The starting design was a helical minibinder of 82 residues, set against a nuclear transport factor 2 family protein from Dokdonella.

Starting design: DDLDALIIALMRRYMRAFRRFLRDDDDDEDGFRRRIRRLRRRSRELARARARNDNFERRLRRFSSAFRNFFPIAFFLFGDDD

Target, possibly a single domain of the protein: MAFVLLSTLAACARVPDAKAIRSTIQAMAAAAEARRTGEVLDHVAADFTGNGGEFDRSALERLLRARVLAAQSLGVSIGDVEVELDGSRAIARFDVTLTDGSGRWLPDRRAVLRMTTGWRREGRGWLCYNANWAQR

Backbone model:
Amino acid sequence: MAFVLLSTLAACARVPDAKAIRSTIQAMAAAAEARRTGEVLDHVAADFTGNGGEFDRSALERLLRARVLAAQSLGVSIGDVEVELDGSRAIARFDVTLTDGSGRWLPDRRAVLRMTTGWRREGRGWLCYNANWAQR
Amino acid sequence: DDLDALIIALMRRYMRAFRRFLRDDDDDEDGFRRRIRRLRRRSRELARARARNDNFERRLRRFSSAFRNFFPIAFFLFGDDD
Repeated sequence: MAFVLLSTLAACARVPDAKAIRSTIQAMAAAAEARRTGEVLDHVAADFTGNGGEFDRSALERLLRARVLAAQSLGVSIGDVEVELDGSRAIARFDVTLTDGSGRWLPDRRAVLRMTTGWRREGRGWLCYNANWAQR
Repeated sequence: DDLDALIIALMRRYMRAFRRFLRDDDDDEDGFRRRIRRLRRRSRELARARARNDNFERRLRRFSSAFRNFFPIAFFLFGDDD
């Protein structure tokens, strides 16, 4: 039983919690593209920290407010999301590609970020409490 | 040499403005817009330096991970031409 369970979790990542986290990540990306600040923040824990504590929920909110004021369209594309569940917590790893929203590839106007994110279950949903990233 | 020193100085100036933007809890709309204008000015300085220097990416890698990780996001948000 233990070997089958471990193999299933490693090979499949099809448990409902993994799908919920993937869907949440996609929804946050779409909200960021659409300048819907509240919909991004609804999935972010109050004690959220990123990149060694230099970034928190308040800083994220300020970036999203700046996004609302920006004239340029932003494309946010999410790569394959690898989810590791551990009870009421999870780690999700994925690439984020930022573009100018036209879908075309401009010189020097593309970024790919490797994300490692920490999640915890709260109520019926999942909240991101930690994120670390680096440019690829 | 002199170009390298200029790029490093501009990156430091940008990082200071960016950290201030992230940490300032200024509820005043005018203050928030001033911070954005300052960041846009610094972004234009960097964009001009980048256009003149093939070593820009190498210099960027020498900065702290916090700066390197935020630079792409900030450049998209504040690099729009005014």

The binder's first two helices lay against a target helix, with F18, F21, L22, F32 and I36 covering the stretch from A59 to L69. Its fourth helix met the target's strands, where N69 hydrogen-bonded to the backbone of W133, and F70, P72, I73 and F76 supplied nonpolar contacts. All structures and outcomes here are model predictions, untested by experiment. Each step mutated the incumbent, the best design up to that point, and was compared with it.

Step 1 combined R33A, R68E, P72K and I73M, and ranked worse. Binder residue 33 lost its contact with target L69, while residue 68 had no steady partner in either form. In the fourth helix, K72 and M73 still touched target Q135 and W133, respectively, but both let go of L113. Poorer coverage of that strand leucine may have contributed, although no mutation was isolated.

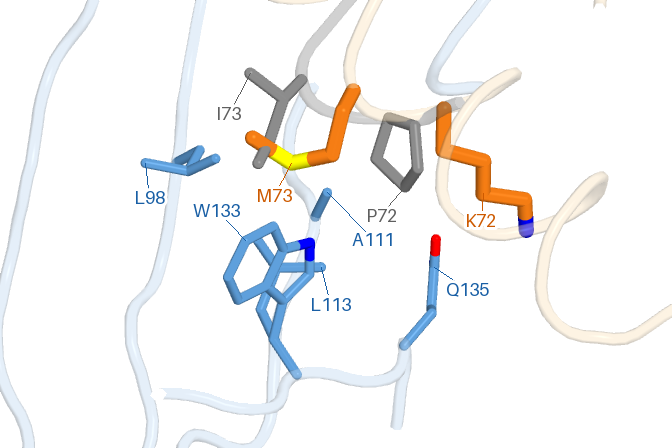
I73M and P72K near target L113, W133 and Q135, with old side chains gray, new ones orange and target residues blue. Dashes in these pictures mark polar contacts in a single prediction; the text counts only contacts that most of the models share.

Step 2 tried P72V alone and left the ranking essentially unchanged. Valine kept target Q135 but lost L113, while binder F75 gained a contact with target W105. Another small nonpolar residue thus seemed tolerable in this background. The starting design remained the incumbent.

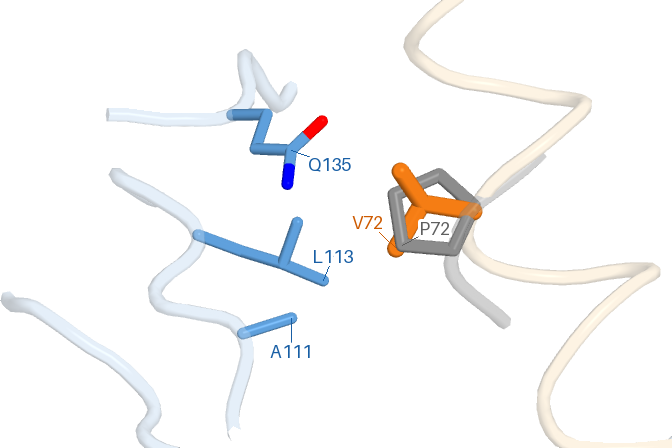
P72V beside target A111, L113 and Q135.

In step 3, R40I, R50I, F70I and F75W were together predicted to impair binding. The variant could not be placed confidently on the target. Of the replaced residues, only F70 had made substantial contacts, against target F55 and W133, so losing its ring is a plausible but unproven cause.

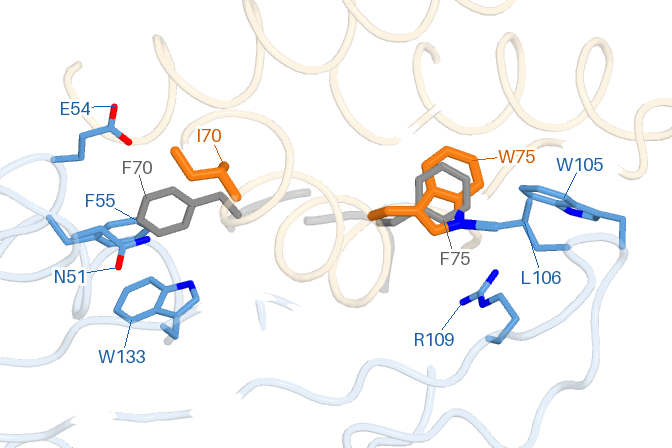
F70I and F75W among target F55, W105, L106 and W133.

Step 4 introduced F21Q, F32D, N69L and P72G, and ranked far worse. No reliable pose emerged. The mutations removed two rings from around target R62, an amide that had hydrogen-bonded to the W133 backbone, and the proline against L113 and Q135. Any of these losses could have mattered.

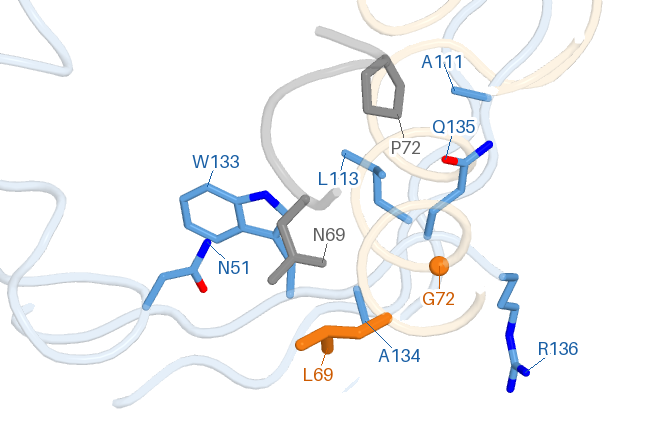
N69L and P72G, laid onto the earlier design's pose, near target L113, W133 and Q135.

Step 5 paired L22F with F32Y and was predicted to impair binding severely. Again the placement was uncertain. Binder L22 had sat against target F55, A59 and L63, and F32 along R62, R65, A66 and L69. Both replacements are larger, which suggests that at least one site had little spare room.

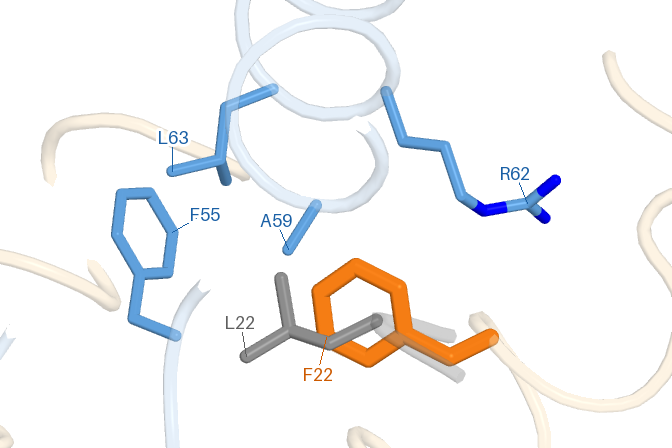
L22F, laid onto the earlier design's pose, beside target F55, A59 and L63.

Step 6, the single mutation D24A, ranked better. This binder loop residue had made a backbone hydrogen bond to target R62, which alanine only grazed. Elsewhere, binder A47 reached target W105 and F76 reached D100. The local contacts do not explain the gain. D24A was carried forward.

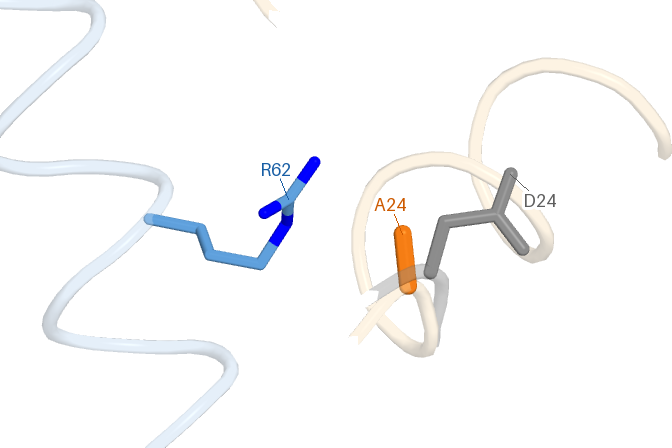
D24A next to target R62.

Step 7 tested R19Y with D81Y, with no appreciable change in rank. Binder R19, salt-bridged to target E54 at the start, only brushed it in the incumbent, as did the tyrosine. Y81 gave up the aspartate's hydrogen bond to the backbone of target A71, suggesting that this bond was dispensable. Neither mutation was kept.

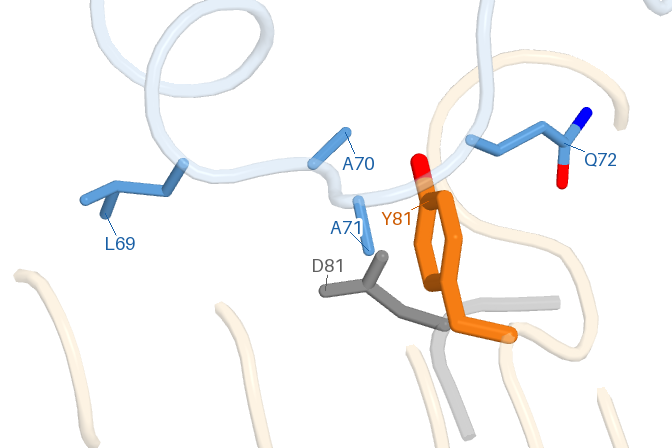
D81Y near target A70, A71 and Q72.

L77F, in step 8, ranked about level with the incumbent. Phenylalanine lay against target L63 and R67 just as leucine had, so the extra bulk apparently fitted without offering an advantage. Leucine stayed.

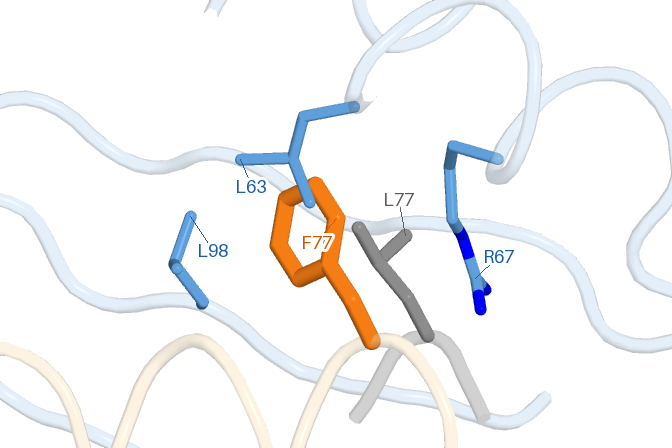
L77F beside target L63, R67 and L98.

Step 9 brought together F18Q, I36L, L46D and D82A, and ranked far worse. The model found no convincing pose. Binder F18 had rested on target L63 and I36 on A66, whereas L46 and D82 had been marginal to the interface. A polar residue facing L63 may have been costly, though a charge at position 46 could also have disturbed the binder's second helix.

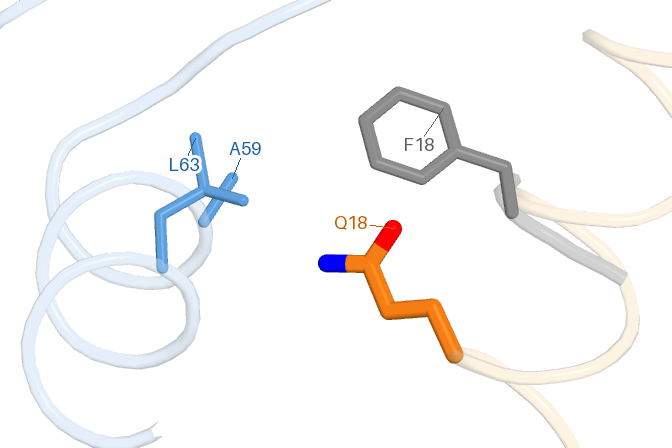
F18Q, laid onto the earlier design's pose, near target A59 and L63.

Step 10 combined F75M, L77V, G79Y and D81P, and was predicted to improve binding. M75 retained the contact with target W105, and V77 touched L63 and A66 instead of L63 and R67. In the binder's tail, Y79 replaced glycine's backbone hydrogen bond to W105 with side-chain packing, and P81 traded the bond to A71 for contact with Q72. Fuller coverage of the target's loop tryptophan is a reasonable explanation, but the credit cannot be divided. All four mutations entered the incumbent.

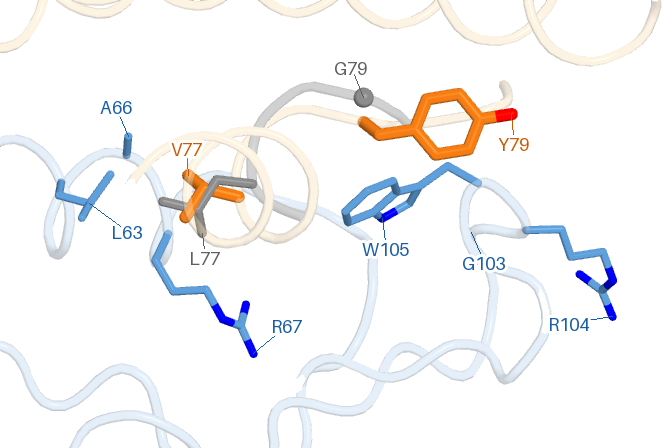
L77V and G79Y with target L63, A66, R67 and W105.

In step 11, F21D alone ranked far worse. Binder F21 had lain across target R62, L63 and A66, and without it the complex had no dependable pose. Although aspartate could in principle pair with R62, the site appeared to need a broad nonpolar surface, consistent with the result of the variant containing F21Q.

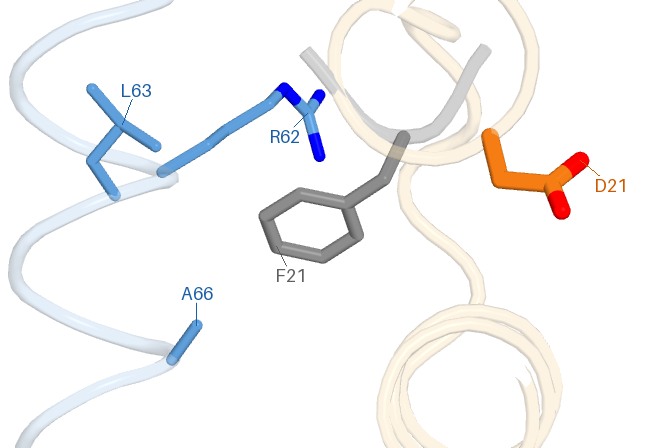
F21D beside target R62, L63 and A66.

Step 12 made R40Q and F76A, and ranked better. Q40 lost the arginine's hydrogen bond to the backbone of target L69. Binder F76 had reached widely across the target, including L98 and A111, whereas alanine touched only L74 and W105. Meanwhile, binder R68 gained backbone hydrogen bonding with target Q135, and R19 regained its salt bridge to E54. Removing the ring may have let the fourth helix settle against the strands, though the two mutations were not separated. Both were retained.

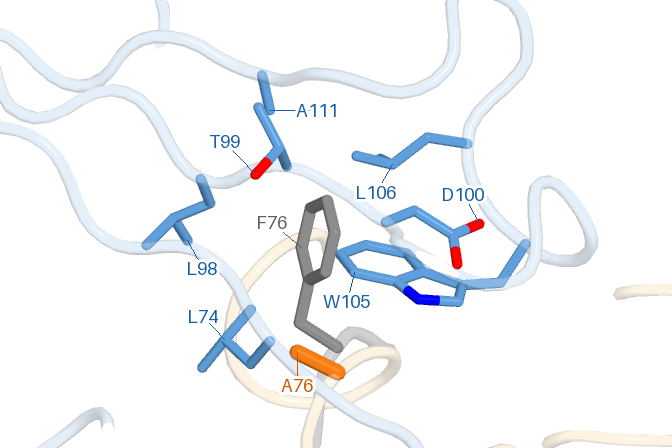
F76A among target L74, L98, W105 and A111.

M75F and V77F, in step 13, were predicted to impair binding substantially. The rings reached further, F75 to target L106 and F77 to L63 and L74, but binder R68 lost its hold on Q135. The same pair of phenylalanines had been tolerated in step 8, so their cost seemed to depend on the intervening mutations, perhaps because they now displaced the fourth helix.

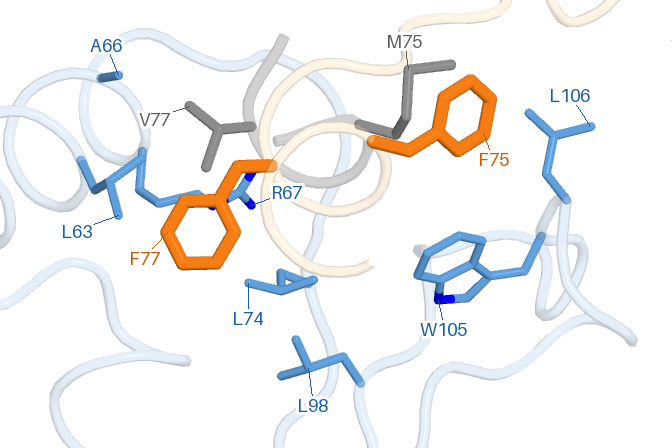
V77F and M75F near target L63, R67, L74, W105 and L106.

Step 14 joined D54G to P72V and ranked worse. Binder position 54, in a loop, had no lasting target contact before or after. V72 kept target Q135 but lost the proline's contact with A111, and the binder's salt bridges from R19 to E54 and from D27 to R62 disappeared. Either the valine or a more flexible loop could have been responsible.

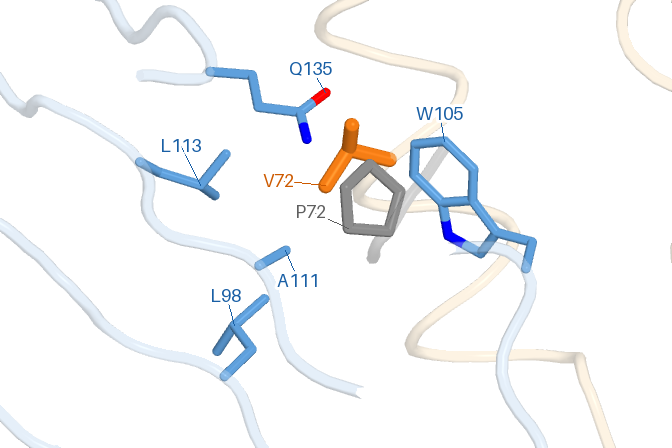
P72V near target A111, L113 and Q135.

Step 15 comprised R35E, I36H, E57K and F70E, and ranked far worse. E35 removed a like-charge approach to target R62, and K57 formed a salt bridge with D108, both seemingly favorable. However, H36 shifted from target A66 to L69, and E70 abandoned F55 and W133 while placing its charge near E54. These changes probably outweighed the gains.

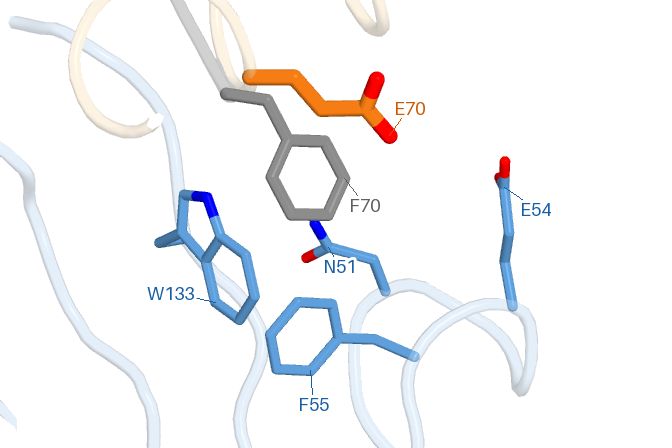
F70E among target N51, E54, F55 and W133.

In step 16, E57Q with P72V was predicted to impair binding. Q57 packed against target P107, which glutamate had only skimmed. V72 exchanged A111 for L113, and binder R68 lost its bonds to Q135. Together with step 14, this suggested that proline had become preferable since the neutral result of step 2, although valine was never tested alone in this background.

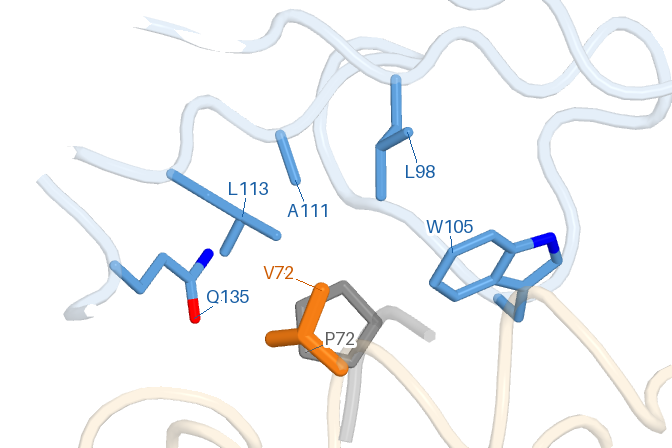
P72V with target L98, A111, L113 and Q135.

The best design overall came from step 12 and carried D24A, R40Q, F75M, F76A, L77V, G79Y and D81P. It ranked far better than the start, and its interface was predicted with confidence.

Final design: DDLDALIIALMRRYMRAFRRFLRADDDDEDGFRRRIRRLQRRSRELARARARNDNFERRLRRFSSAFRNFFPIAMAVFYDPD

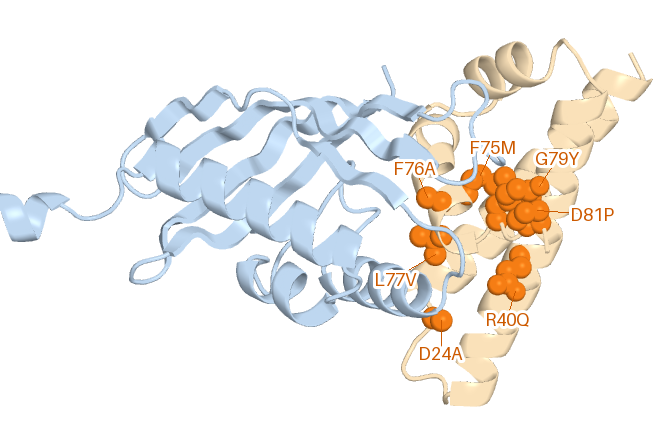
The whole final complex, with the target pale blue, the binder pale orange and side chains that differ from the start as orange spheres.

Overall, the predictions favored nonpolar coverage of the target helix around R62, L63 and A66. The clearest requirement was binder F21, supported by F18, L22, F32 and I36, which were changed only in combinations. On the strand side, they favored an aromatic at binder position 70 against target F55 and W133, proline at 72, isoleucine at 73, and hydrogen bonds from N69 and R68 to the backbone of W133 and Q135. The best design placed methionine at 75 and tyrosine at 79 against target W105, with small nonpolar residues at 76 and 77. Its R19, D27 and D82 paired with target E54, R62 and R104. The predictions argued against acidic residues at binder positions 21 and 70, against enlarging 22 and 32 together, and against rings at both 75 and 77 in the final background. A side chain that touched more of this target did not necessarily rank better.